A nanobody against a gammaproteobacterial glutaredoxin

The target is a glutaredoxin from Gammaproteobacteria, possibly one domain of the protein: MTFMKRVVLYSMSHCPHCDAAKKYLSQQNIQFRLVNVKTAAGQKEFSKSGYRGVPILKVGDQFINGFSIKEFNKLYQL

The starting nanobody is: QVQLQESGGGLVQAGGSLRLSCAASGTISDNSILGWYRQAPGKEREFVATINNDGRPRYADSVKGRFTISRDNAKNTVYLQMNSLKPEDTAVYYCAVGNQYDVDYNYWGQGTQVTVSS

In silico complex, binder last:
Amino acid sequence: MTFMKRVVLYSMSHCPHCDAAKKYLSQQNIQFRLVNVKTAAGQKEFSKSGYRGVPILKVGDQFINGFSIKEFNKLYQL
Amino acid sequence: QVQLQESGGGLVQAGGSLRLSCAASGTISDNSILGWYRQAPGKEREFVATINNDGRPRYADSVKGRFTISRDNAKNTVYLQMNSLKPEDTAVYYCAVGNQYDVDYNYWGQGTQVTVSS
């Protein structure tokens, strides 16, 4: 069990909203897998999601377009 | 591979205190997150508290101000000091260890029963 739900953060460098998401997840001690969409593997995974921009969070089976603390906490059940 | 052993559970009257301990065997990573979860009968397992490798805690709203998580890195042990206990704190308490960046790194203890009588 992965501290309730699995979290994936799709990100890239030079992305202030991505940095904000990373900071929040780390500050809350929330386990997450970081995917860099600029790598070959990251780009391939991200393209399957159907989303066009970062950050995108996957919380369990659900996605958040962009980073919203309120929406994340609702899906992660904080 | 990590094995977790909880201790310190028991029966206590409301308003009382208990301290849970969880000793981890094996090597724990530098990005570790240790935590406590609980499960009451008929309810889903719920978050109680976590602490990262640097000692930064996080608490569920229901326990803030009453519970304190701490860790002793030299002993690979995490503690939960539970004060001002209420009957609604009655549950099996599970120790867990995870890694900040590896969502597949998760180990759980067998649980320890905490029972708070009114």

The site spans the target's helical residues S26 to Q28, the loop from N29 to F32, and the nearby M1, F3 and R6. The binder's CDR2 meets the helix end, CDR3 follows the loop, and framework residues cover the target's N-terminus. Numbering is sequential along each chain and follows no antibody scheme. All structures and binding effects described here are computed, not measured. Each trial alters the parent sequence, the best design so far.

The first trial makes the CDR3 substitutions N99->L and Q100->Y, and the binder is predicted to hold the target far more loosely. In the parent sequence, the N99 backbone hydrogen-bonds to target Q31, while Q100 rests against target S26 and bonds to the main chain at I30 and F32. The variant has no reliable pose. Tyrosine may fit poorly here, but the leucine could also be responsible.

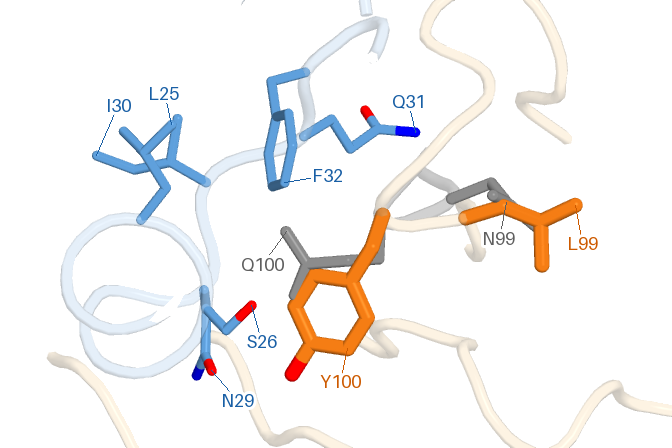
Q100->Y and N99->L near target S26, I30, Q31 and F32, with old side chains gray, new ones orange and target residues blue. Here and below, any dashes link polar atoms that lie close in one sampled model; a bond that most other predictions lack is treated as absent in the text.

The CDR2 variant T50->Q with R58->S shows greatly reduced predicted binding. T50 originally hydrogen-bonds to target N29, and R58 lies along target Q28 and bonds to its backbone. No dependable pose emerges. Serine probably lacks the necessary reach, and glutamine may be too long to replace threonine.

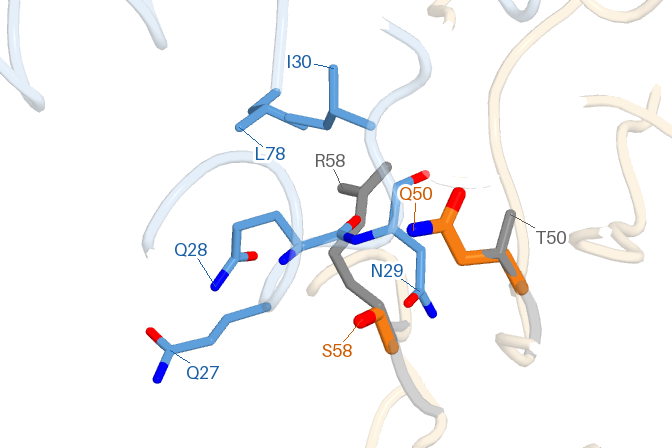
R58->S and T50->Q, overlaid on the earlier pose, near target Q27, Q28 and N29.

The computed effect of N52->T, in CDR2, is strongly negative. N52 only grazes target N29, so its contacts do not explain why the variant cannot be placed with confidence. A side chain branched close to the backbone might disturb the loop.

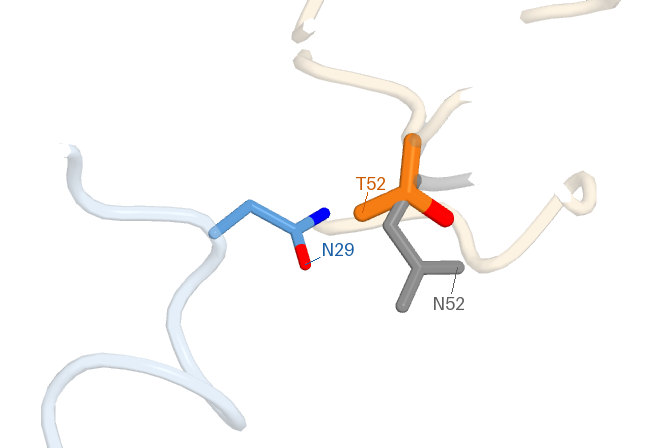
N52->T beside target N29.

With Y101->A in CDR3, the binder is expected to bind far more weakly. The tyrosine lies against target F32, and without it the pose becomes uncertain. A methyl group presumably covers too little of that aromatic surface.

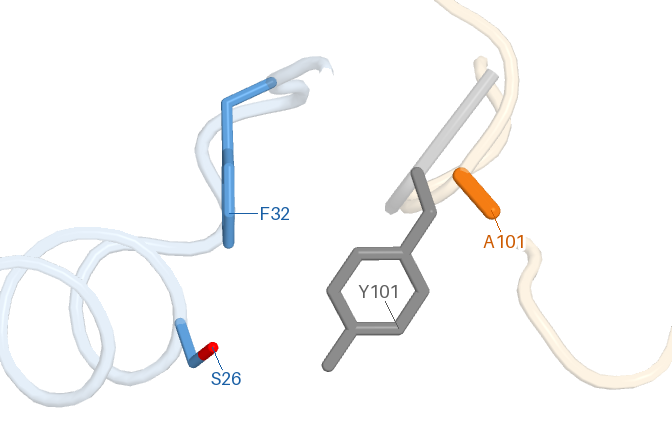
Y101->A near target S26 and F32.

Combining I33->W in CDR1 with R56->K in CDR2 leaves predicted binding about unchanged. The pose, however, differs. I33 touches target N29, whereas W33 meets target P16 and H17. R56 engages target S26, Q27 and N29, whereas K56 finds no steady partner. The result says little about how either substitution suits the original site, and the parent sequence stays.

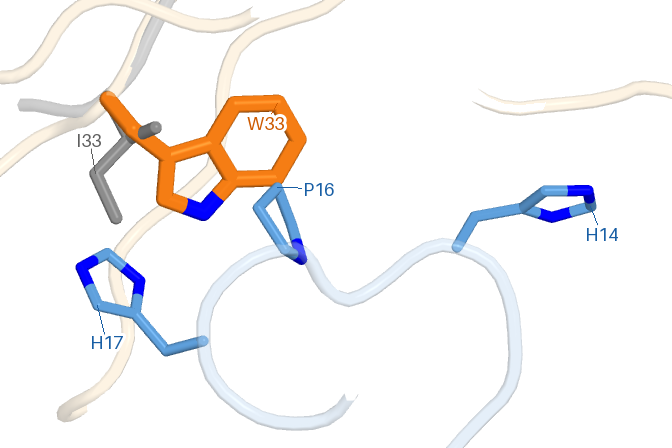
I33->W near target H14, P16 and H17, with the old binder overlaid on the new pose.

The modelled effect of P57->S in CDR2 with Q100->F in CDR3 is negative. P57 has only marginal contact with target N29, though its ring may brace the loop. Phenylalanine cannot supply the side-chain hydrogen bond that Q100 makes to the backbone of target I30. Either loss could account for the variant's unsettled pose.

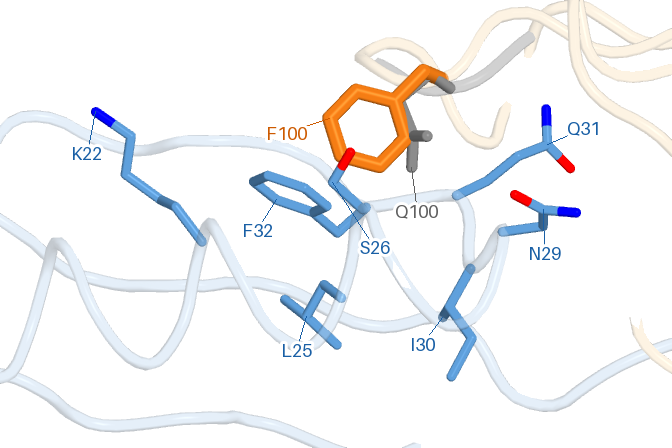
Q100->F among target L25, S26, I30 and F32.

Once Y101->G is introduced in CDR3, predicted binding is much looser. Glycine removes the side chain that covers target F32 and adds backbone freedom. As with alanine, no clear pose remains, which again suggests that the ring matters.

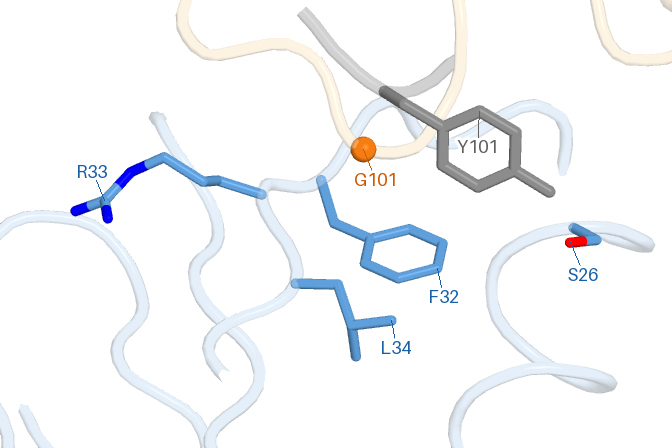
Y101->G near target F32, R33 and L34.

The N106->Y variant, altered late in CDR3, shows sharply reduced computed binding. N106 merely brushes target F3 and Q31, and the variant's placement is uncertain, so the contacts offer little explanation. There may be no room for a large ring.

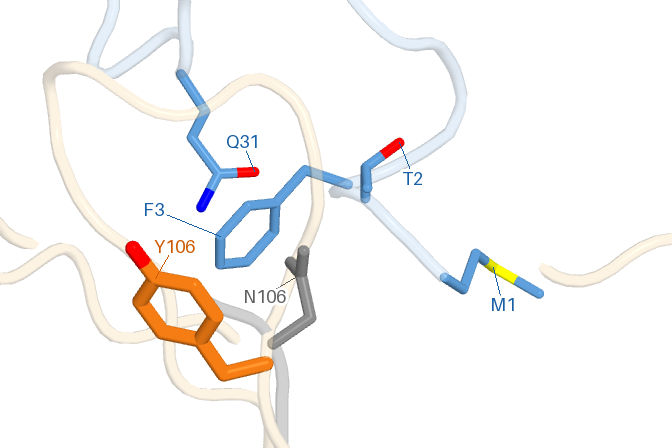
N106->Y, overlaid on the earlier pose, near target M1, F3 and Q31.

The predicted effect of R56->G in CDR2 with D102->N in CDR3 is negative. Both positions keep their backbone hydrogen bonds, to target N29 and Q31 respectively. Glycine, however, gives up the arginine's packing against target Q27 and its bonds to the backbone of S26 and Q27. Binder T50 and N52 engage target N29 more closely, apparently without making up the difference. Uncovering the helix end is a plausible cause, although D102->N may contribute.

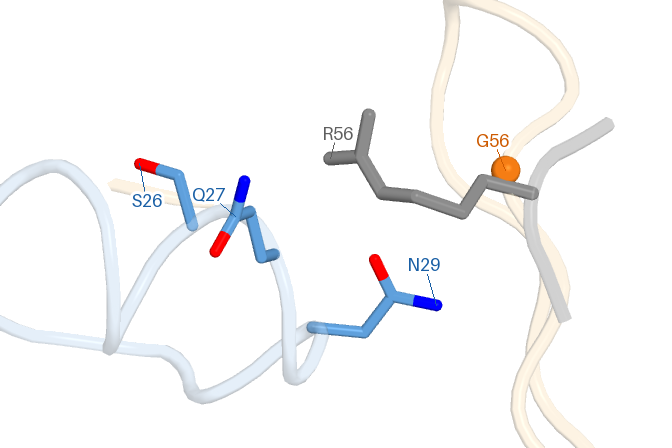
R56->G beside target S26, Q27 and N29.

With Y101->I in CDR3, the binder is modelled as binding far more loosely. Isoleucine is hydrophobic, yet it supports a definite pose no better than alanine or glycine. Together these results suggest that the contact with target F32 needs the reach or flat face of tyrosine.

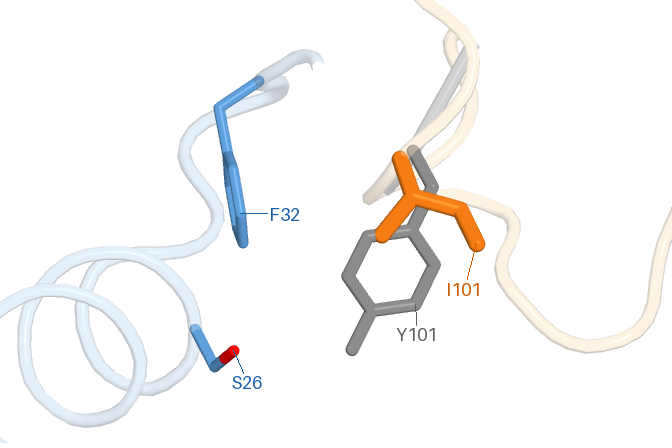
Y101->I near target S26 and F32.

The CDR3 variant V103->P with Y105->E shows greatly improved predicted binding. Proline keeps the valine's contacts with target Q31 and F32 and extends them to R33. E105 loses the backbone hydrogen bond that Y105 makes to target Q31 and scarcely reaches that residue. Elsewhere, binder N106 gains a bond to Q31, and Q100 settles against F32. Binder R45 shifts from target M1 to F3, while A96 leaves F3. Proline may fix CDR3 in a shape that matches the target loop, and glutamate may suit a neighbourhood containing target R6 and R33, but their contributions cannot be separated. Both enter the parent sequence.

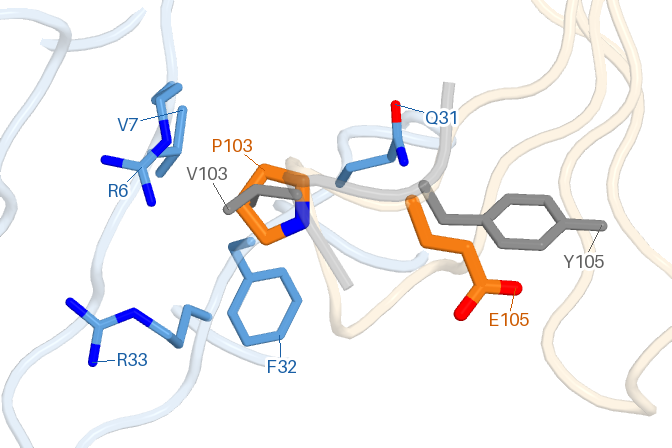
V103->P and Y105->E near target R6, Q31, F32 and R33.

Against this new parent sequence, the computed effect of N52->W in CDR2 with D102->K in CDR3 is strongly negative. N52 lightly touches target N29, and the D102 backbone bonds to target Q31. The variant has no trustworthy pose. Tryptophan may crowd CDR2, while lysine reverses a charge near a basic part of the target.

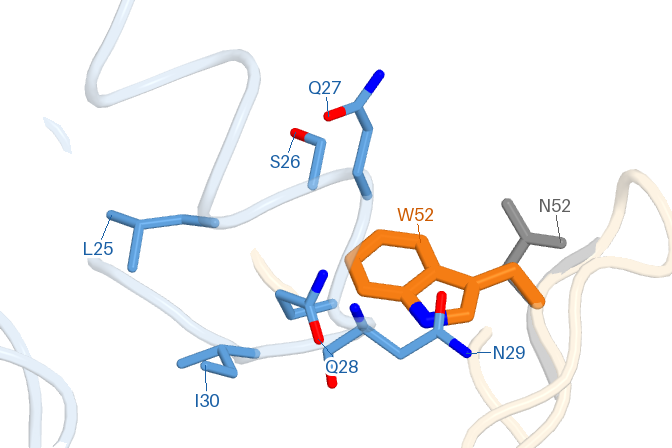
N52->W, overlaid on the earlier pose, near target S26, Q27 and N29.

With N31->I in CDR1, binding is expected to be far weaker. Binder N31 has no lasting contact with the target, so the interface does not explain the loss of a defined pose. An indirect change in loop shape is possible.

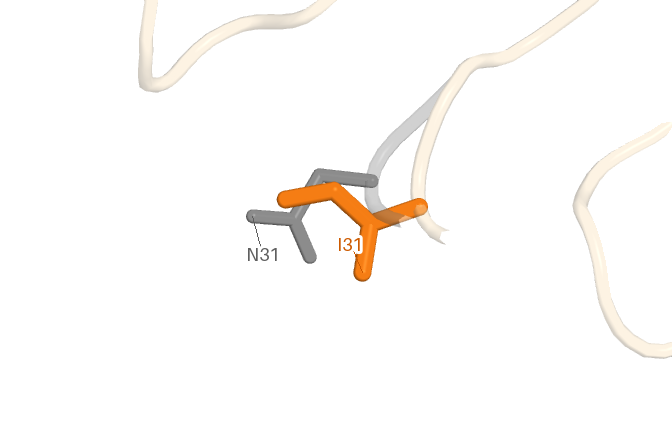
N31->I, overlaid on the earlier pose, with no target residue close enough to draw.

The variant carrying R56->Y in CDR2 and G98->F in CDR3 shows much reduced predicted binding. Y56 preserves the packing against target Q27 and the backbone bond to N29, and binder T50 and N52 gain hydrogen bonds to target N29 and S26 respectively. Where G98 hardly meets target Q31, F98 presses against both Q31 and M4, but binder P103 loses its hold on target F32 and R33. The added contacts seem to come at the expense of more valuable ones.

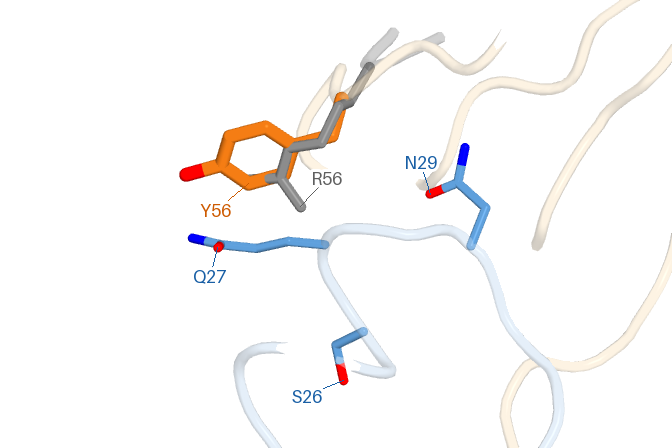
R56->Y beside target S26, Q27 and N29.

The predicted effect of R56->Y alone is positive. Tyrosine retains the arginine's packing against target Q27 and backbone bond to N29, and adds a hydrogen bond to Q27. A ring bearing a hydroxyl plausibly suits glutamine, which offers both a hydrocarbon stem and a polar tip. Binder T50 gains a backbone bond to target N29, N52 bonds to the backbone of target S26, and R58 closes onto N29, although R45 leaves target F3. This substitution joins the parent sequence. The comparison also points to G98->F as the damaging change in the preceding trial, perhaps because its bulk displaces CDR3.

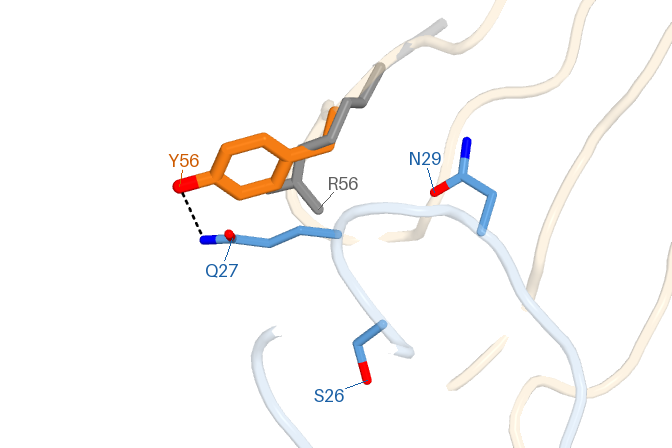
R56->Y with target S26, Q27 and N29.

Once N52->W is made on its own in CDR2, the binder is predicted to bind far more loosely. N52 now hydrogen-bonds to target N29 and the backbone of S26, and tryptophan leaves the pose unresolved. Since threonine also fares badly, the position appears to need the particular shape and amide group of asparagine.

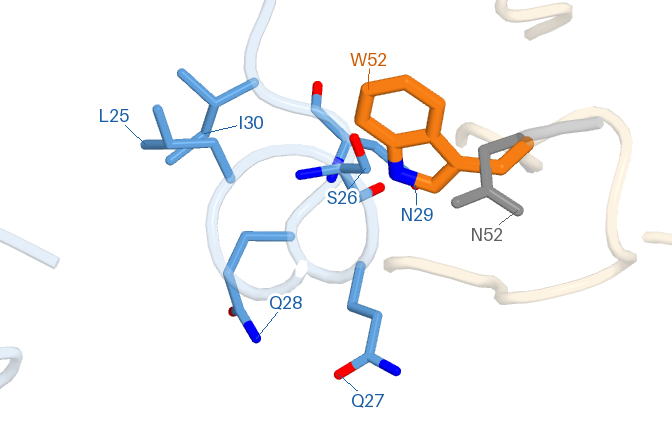
N52->W, overlaid on the earlier pose, beside target S26, Q28 and N29.

The best design overall carries R56->Y, V103->P and Y105->E. It has a confidently modelled interface and is predicted to bind far better than the starting nanobody.

Its sequence is: QVQLQESGGGLVQAGGSLRLSCAASGTISDNSILGWYRQAPGKEREFVATINNDGYPRYADSVKGRFTISRDNAKNTVYLQMNSLKPEDTAVYYCAVGNQYDPDENYWGQGTQVTVSS

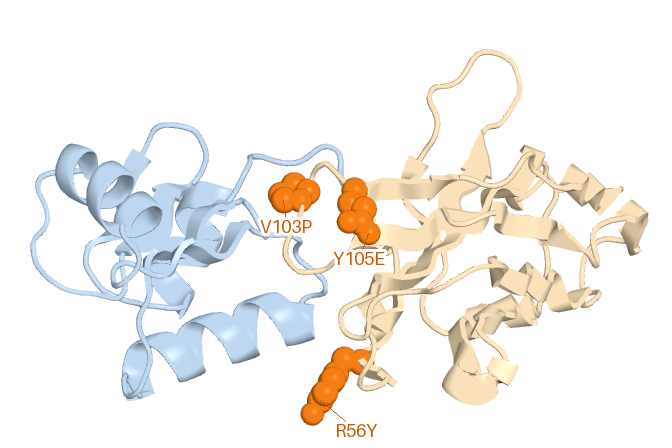
The final complex, with the target pale blue, the binder pale orange and the side chains that differ from the start as orange spheres.

The predictions favor a binder that holds both the target's helix end and the loop beyond it. In CDR2, this means compact polar side chains, T50 and N52, around target N29, a tyrosine at 56 against Q27, and the long R58 along Q28. In CDR3, the backbone at 99, 100 and 102 bonds to target Q31 and F32, the Q100 amide reaches the backbone of I30, the Y101 ring covers F32, and acidic D104 forms a salt bridge with R6. Proline at 103 and glutamate at 105 are favored as a pair. Binder I33, Y37, N106 and W108 complete the interface around target M1.

The predictions disfavor small or aliphatic replacements for binder Y101, threonine or tryptophan at 52, large rings at 98 or 106, and isoleucine at 31. Aromatic residues at 100 and glycine at 56 are also suspect, though they appear only alongside other substitutions. Extra bulk seems worthwhile only where the existing hydrogen bonds and CDR3 packing survive.